# Mutating a minibinder against molybdenum cofactor biosynthesis protein B

The target was molybdenum cofactor biosynthesis protein B.

Target sequence: MVVTCSDTRTEENDASGRAIRELLDREGHAVRLYRIVKDDPEMIRGAIEEGTATPAVEAILINGGTGLTRRDVAFETVDGLLEKRLDGFGELFRFLSYQEIGSAAILSRATAGACKGRLIVSMPGSENAVRLAMERLILPELTHIVSQIQK

Starting binder: GDDDDDGNSEENKKRRKFIKKEVEKAEKELKRLRKRLDEDDDMDEDKKENKKILLRMLERLIEEIKEMVKKNKKLKKAKEAIKFVRRMLKRIAQ

The two are predicted to dock like this:
Amino acid sequence: MVVTCSDTRTEENDASGRAIRELLDREGHAVRLYRIVKDDPEMIRGAIEEGTATPAVEAILINGGTGLTRRDVAFETVDGLLEKRLDGFGELFRFLSYQEIGSAAILSRATAGACKGRLIVSMPGSENAVRLAMERLILPELTHIVSQIQK
Amino acid sequence: GDDDDDGNSEENKKRRKFIKKEVEKAEKELKRLRKRLDEDDDMDEDKKENKKILLRMLERLIEEIKEMVKKNKKLKKAKEAIKFVRRMLKRIAQ
């Protein structure tokens, strides 16, 4: 499942959501659901609930809403739902981001963990951020992490 | 060329030597930690698995650092990355 948190993006201009879906397809993973939701805690929770209620969904990859504005609620919403957190994921992501964009990486929040038998990931919404997270952290470990959560 | 990451700077020569030495230390620490996690009967299984996943991610970063050294490119970034890896390995060891 791929979720884009944005007040303004549509399927036609969701470059980051498209990048995630294309990267998953290239690696042989099926995208069962794709959603764009507003930067609203109830809508984000609703998308996660839909994903966790869908047997074919093993991972929910969420981009956007991770900044510090009042509308940026996705990180806190996702992190608050995690039953088991992959500690260190956010630090590793911020370090890798720092090497690409310098001090602007201080705004690069990310979290990952288990919720109701699925992997849930919250990452920033920029195309560079989603490519970094997907290519260097998520895709190399996706099958393994999902397998561990499903034990 | 003069935009060389290798031949134009004594600093890059020092960086390569430092990075190679720190990579050797990091690889030894990683192997020791993986063995210790495999043999630890008292640690919570979920905590153990989280640490193993993080070790795999750091191992991949070490391979990227080794590639930077081999190509003699981005050595300042590679030095920063190996220092970060060493720090993360110490935290996992706790």

All structures and binding outcomes here are predictions from modeled interfaces, not measurements.

## 1. A81K+F84I

A81K+F84I was expected to weaken binding severely. In the binder's third helix, A81 had rested against target F95, and F84 against L92 and F95. The variant could not be placed reliably, but a long, charged lysine and the loss of a ring plausibly suited this hydrophobic patch poorly.

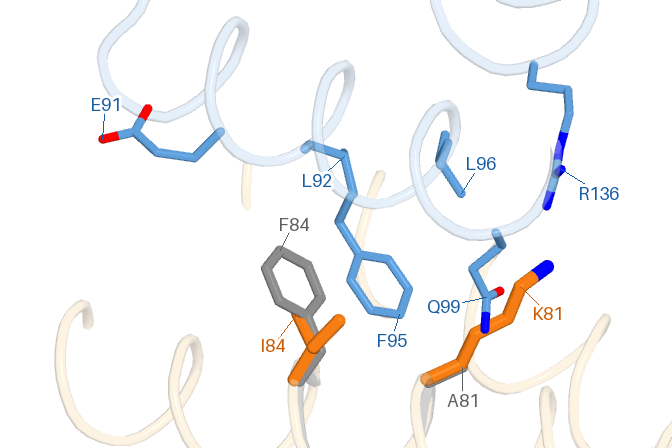
F84I and A81K laid onto the earlier pose near target L92 and F95, with old side chains gray, new ones orange and target residues blue. Only one of the repeated predictions is pictured each time, with dashes for its possible hydrogen bonds; the text follows the consensus of the predictions, so the two can differ.

## 2. R60Y+E80Y

Upon R60Y+E80Y, the complex was predicted to form far less readily. R60, in the binder's second helix, had lain against target P140, while E80, in the third, had only grazed F95, Y98 and Q99. The new pose was uncertain, leaving the cause unclear.

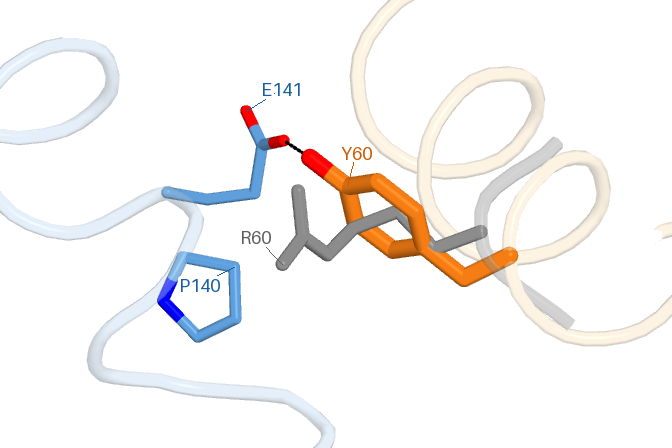
R60Y with target P140 and E141.

## 3. R56H+R91T

With R56H+R91T present, the binder's modeled hold loosened. In the second helix, histidine traded R56's salt bridge to target E141 for a hydrogen bond and lost contact with H144. In the third, threonine gave up R91's salt bridge to target E91. These acidic partners probably preferred long, positive side chains.

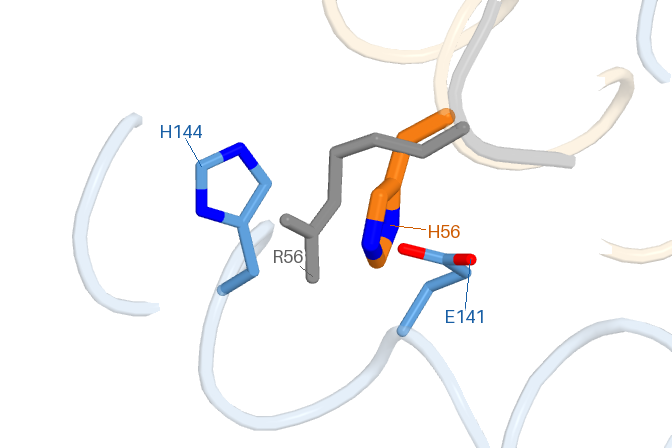
R56H with target E141 and H144.

## 4. L61I+F84H

The predicted grip of the L61I+F84H variant loosened, and its pose was unreliable. Binder L61, in the second helix, had only brushed target L92, L96 and R136. Histidine kept a ring at binder position 84, but may have been too polar for target L92 and F95.

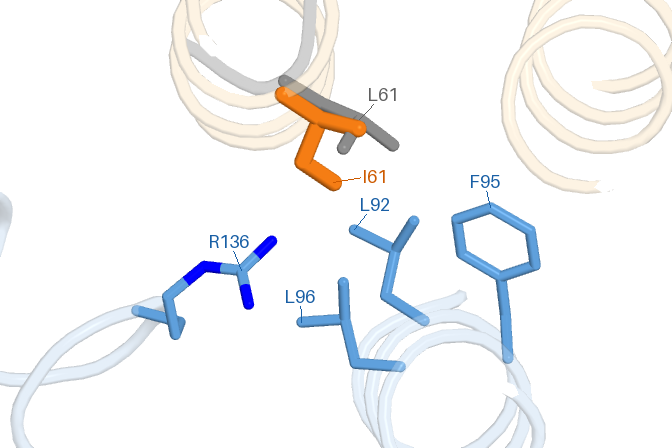
L61I with target L92, F95, L96 and R136.

## 5. K77R+R91T

The K77R+R91T variant lost predicted affinity. In the binder's third helix, arginine gained a salt bridge to target E100 and stayed against Q99, but dropped K77's hydrogen bond to the Q99 backbone. T91 again lacked the bridge to target E91, a possible common cause with variant 3.

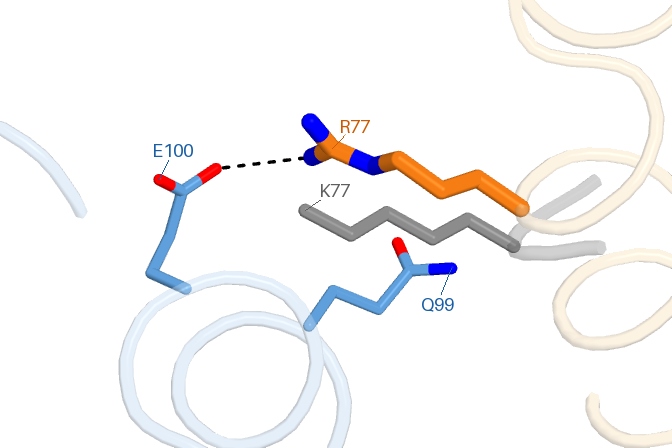
K77R with target Q99 and E100.

## 6. E49D+E80R

E49D+E80R was expected to weaken binding. E49, in the binder's second helix, had leaned on target Q148, which the shorter aspartate scarcely reached. R80 reversed a charge but still only skimmed target F95 and Y98. These small contact changes did not clearly explain the loss.

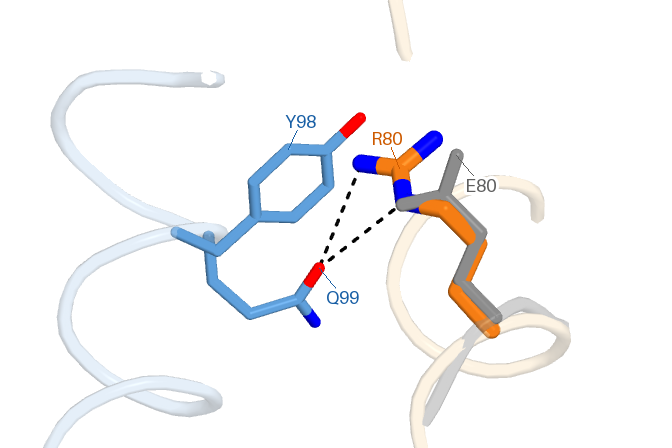
E80R with target Y98 and Q99.

## 7. N50S+L54M

Upon N50S+L54M, the complex was predicted to form more readily, and this variant became the parent sequence. Both positions lay in the binder's second helix. N50 had touched target L86 and hydrogen-bonded to the D87 backbone; serine bonded to the R85 backbone instead. L54 had met only target G88, whereas methionine spread over D87, G88, F89 and L92. Its flexible, unbranched chain may have followed this loop and helix better, though neither mutation was tested alone.

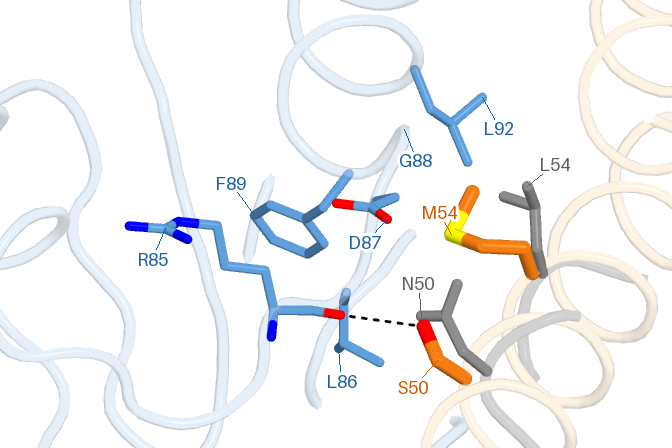
L54M and N50S with target R85, D87, G88, F89 and L92.

## 8. E49D+E64D

With E49D+E64D present, the modeled hold stayed about the same, and the parent sequence was retained. Binder E49 had by now hydrogen-bonded to target H144 besides touching Q148; aspartate merely grazed Q148 and K151. In the same helix, D64 preserved E64's salt bridge to target R136, suggesting that charge mattered more than length there.

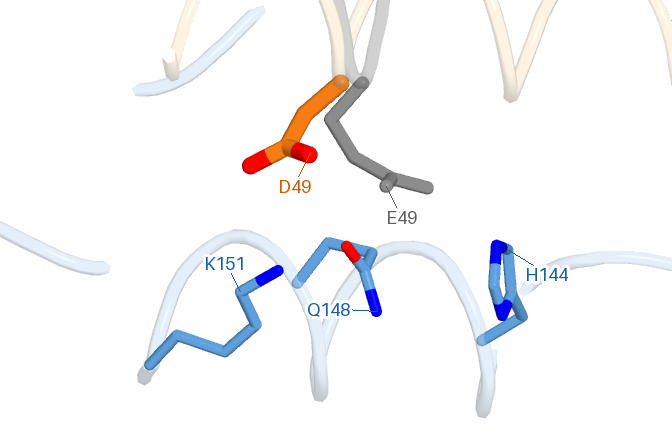
E49D with target H144, Q148 and K151.

## 9. E49L+M54H

The predicted grip of the E49L+M54H variant loosened sharply. Leucine kept contact with target Q148 but could not hydrogen-bond to H144. Histidine bonded to the target's D87 backbone and stayed against G88, yet abandoned F89 and L92, while binder M88 also lost target G88. Since variant 8 had tolerated losing the H144 bond, reduced hydrophobic coverage seemed the likelier cause.

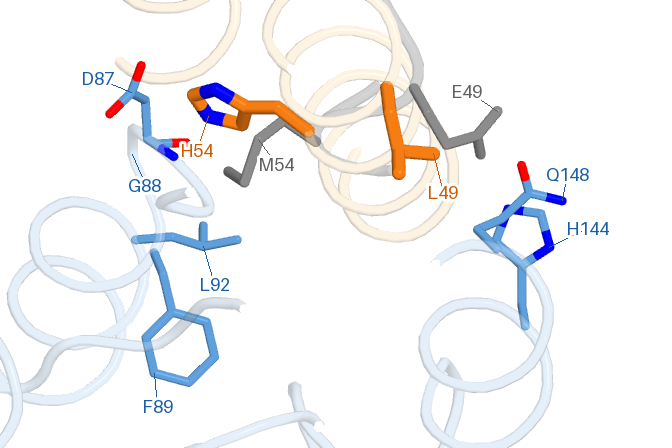
M54H and E49L with target D87, G88, F89, L92, H144 and Q148.

## 10. M57V+L58D

The M57V+L58D variant lost much of its predicted affinity and had no dependable pose. M57, in the binder's second helix, had nestled among target F89, L92, L137 and E141, while L58 had made no lasting contact. Valine was probably too short for that site, and aspartate may have unsettled the helix.

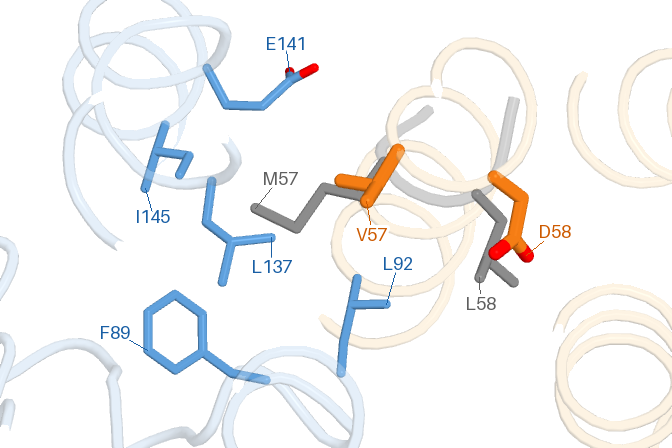
M57V and L58D with target F89, L92, L137 and E141.

## 11. D46M+R56K

D46M+R56K was expected to weaken binding. In the binder's second helix, methionine still touched target K84 but lost D46's salt bridge, although binder D44 formed one instead. Lysine stayed beside target E141 without R56's salt bridge or H144 contact, hinting that positive charge alone could not replace arginine's reach and broad guanidinium group.

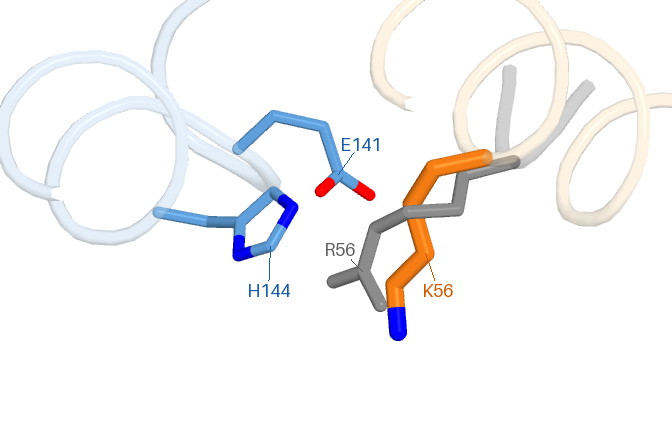
R56K with target E141 and H144.

## 12. R60G+E64L

Upon R60G+E64L, the complex was predicted to form far less readily, with no trustworthy pose. In the parent sequence, R60 had lain against target P140 and formed a salt bridge with E141, while E64 had paired with target R136. Neither replacement could pair charges, and glycine may also have destabilized the helix.

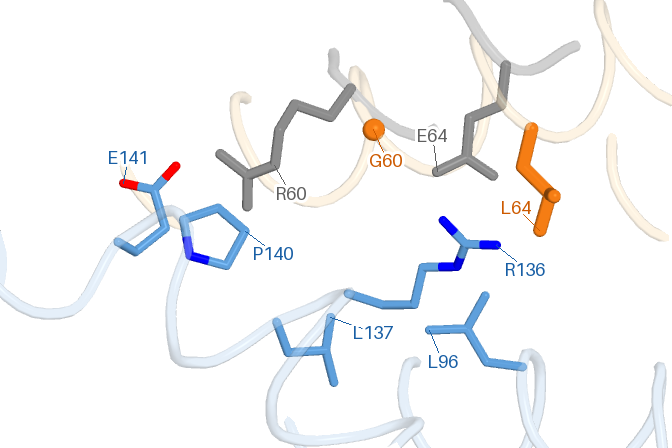
R60G and E64L with target R136, P140 and E141.

## 13. E64D+K77P

With E64D+K77P present, the modeled hold loosened. D64 again kept the salt bridge to target R136. Proline retained the binder's backbone hydrogen bond to target Q99 but lost lysine's close contact and its bond to the Q99 backbone. As E64D had been tolerated in variant 8, proline was the likelier culprit.

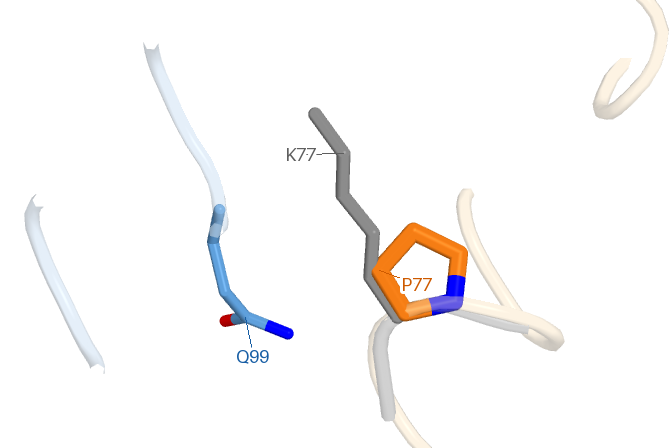
K77P with target Q99.

## 14. M57L+R60M

The predicted grip of the M57L+R60M variant loosened greatly. Leucine still met target L92, L137 and E141 but fell short of F89, which binder M54 also lost. M60 stayed against target P140 without the salt bridge to E141. Poorer filling, the missing charge or both could have been responsible.

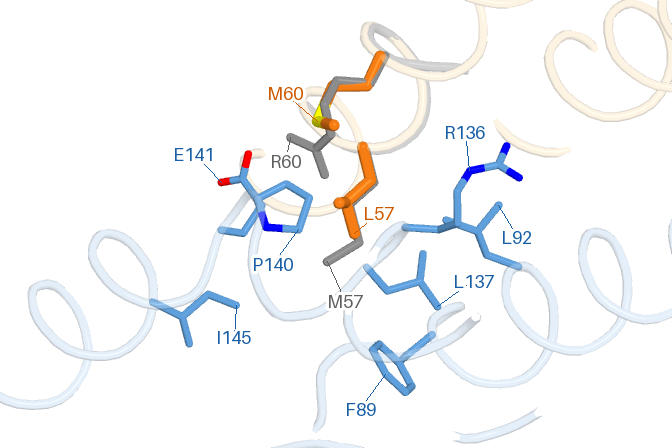
M57L and R60M with target F89, L92, L137, P140 and E141.

## 15. S50V+L58M

The S50V+L58M variant suffered a large loss of predicted affinity. Valine exchanged serine's hydrogen bond to the target's R85 backbone for contact with L86, and M58 newly reached target L92. Meanwhile, binder I53 lost target L86, and M54 and M57 both lost F89. The bulkier newcomers may have shifted the helix in its seat.

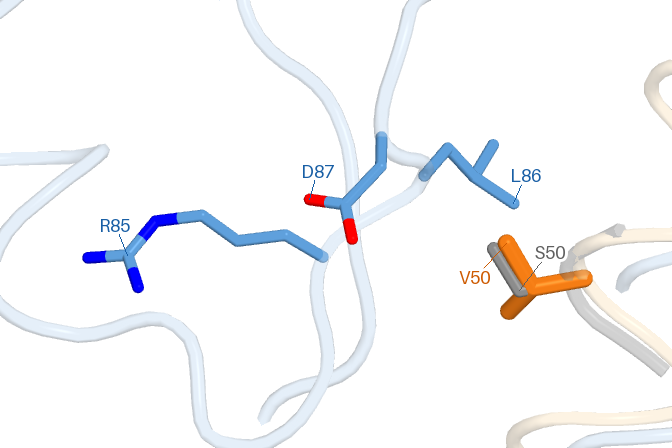
S50V with target R85, L86 and D87.

## 16. G1S+N8D

G1S+N8D was expected to leave binding essentially as it was, and was not kept. Both positions lay in the binder's N-terminal loop, without persistent target contacts before or after.

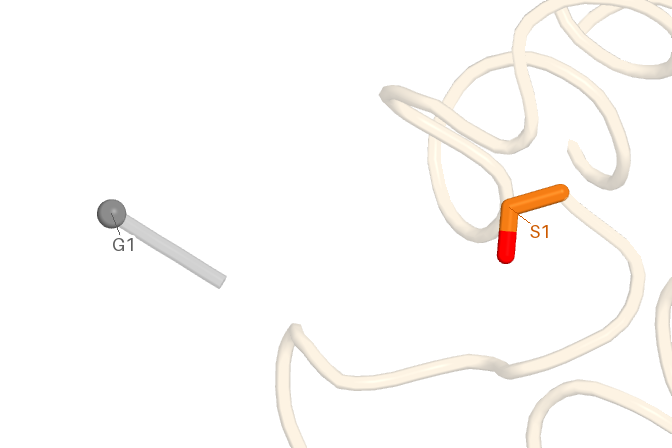
G1S, with the old binder laid onto the new pose and no target residue close enough to draw.

## 17. K47E+M57W

Upon K47E+M57W, the complex was predicted to form more readily, and this variant became the parent sequence. Position 47, in the binder's second helix, made no lasting target contact with either charge. Tryptophan kept methionine's contacts with target F89, L92, L137 and E141 and added a hydrogen bond to the L137 backbone. Binder I53 shifted from target L86 toward E141, S50 lost its bond to target R85, and M54 lost F89. The large indole, hydrophobic yet able to donate a hydrogen bond, probably outweighed those losses, though K47E may have contributed.

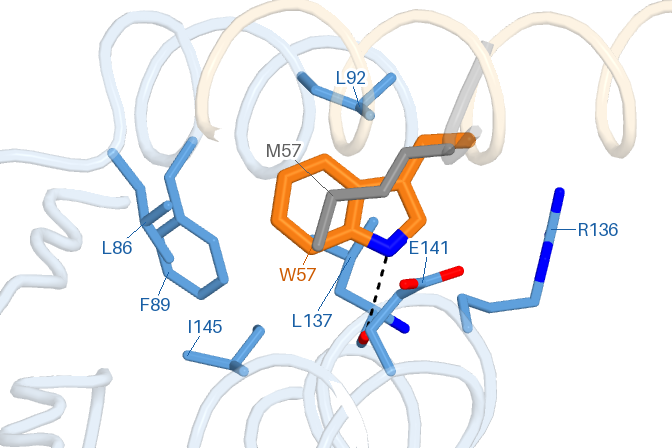
M57W with target F89, L92, L137 and E141.

## 18. R36M+V69I

With R36M+V69I present, the modeled hold was about unchanged, so the parent sequence stood. Neither position, in the binder's first and second helices respectively, engaged the target steadily before or after.

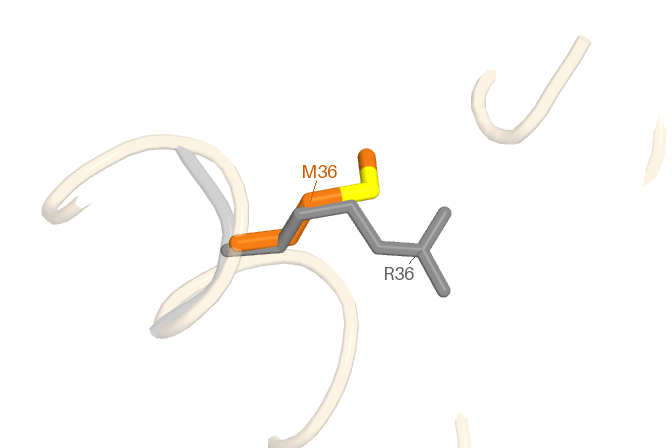
R36M, with no target residue close enough to draw.

## What the predictions favored

The best design was variant 17, carrying K47E+N50S+L54M+M57W. It was predicted to bind far better than the starting binder, with a confidently modeled interface.

Final binder: GDDDDDGNSEENKKRRKFIKKEVEKAEKELKRLRKRLDEDDDMDEDEKESKKIMLRWLERLIEEIKEMVKKNKKLKKAKEAIKFVRRMLKRIAQ

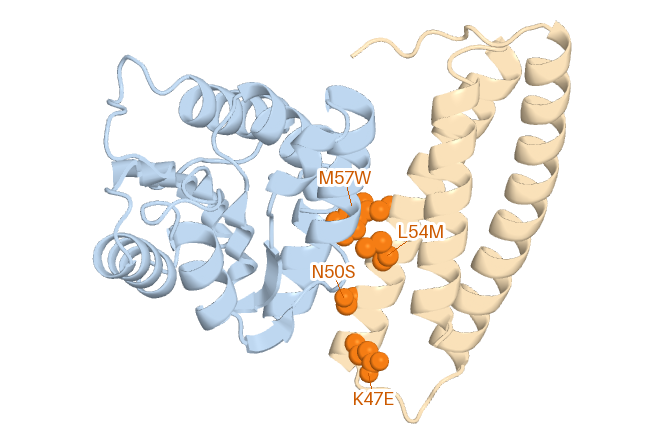
The final complex, with the target pale blue, the binder pale orange and side chains that differ from the start as orange spheres.

Because mutations came in pairs, preferences at single positions remained inferences. The predictions favored a well-filled hydrophobic center: binder W57 among target F89, L92 and L137, bonded to the L137 backbone, and flexible M54 over G88 and L92. Binder F84 covered target L92 and F95, small A81 and L61 adjoined F95, and I53 lay against I145.

Around that center, they favored matched charges: binder arginines at 56 and 60 for target E141 and at 91 for target E91, an acid of either length at 64 for R136, and acids at 44 and 46 for target K84. Binder K77 and E80 hydrogen-bonded to target Q99, and E49 to H144, although that last bond appeared dispensable.

The models argued against shorter, branched side chains at binder position 57, histidine at 54 or 84, lysine at 81, proline at 77, valine at 50 paired with methionine at 58, and removing the charged partners around the rim. A new contact was not enough by itself, and variants that changed only positions away from the target made little predicted difference.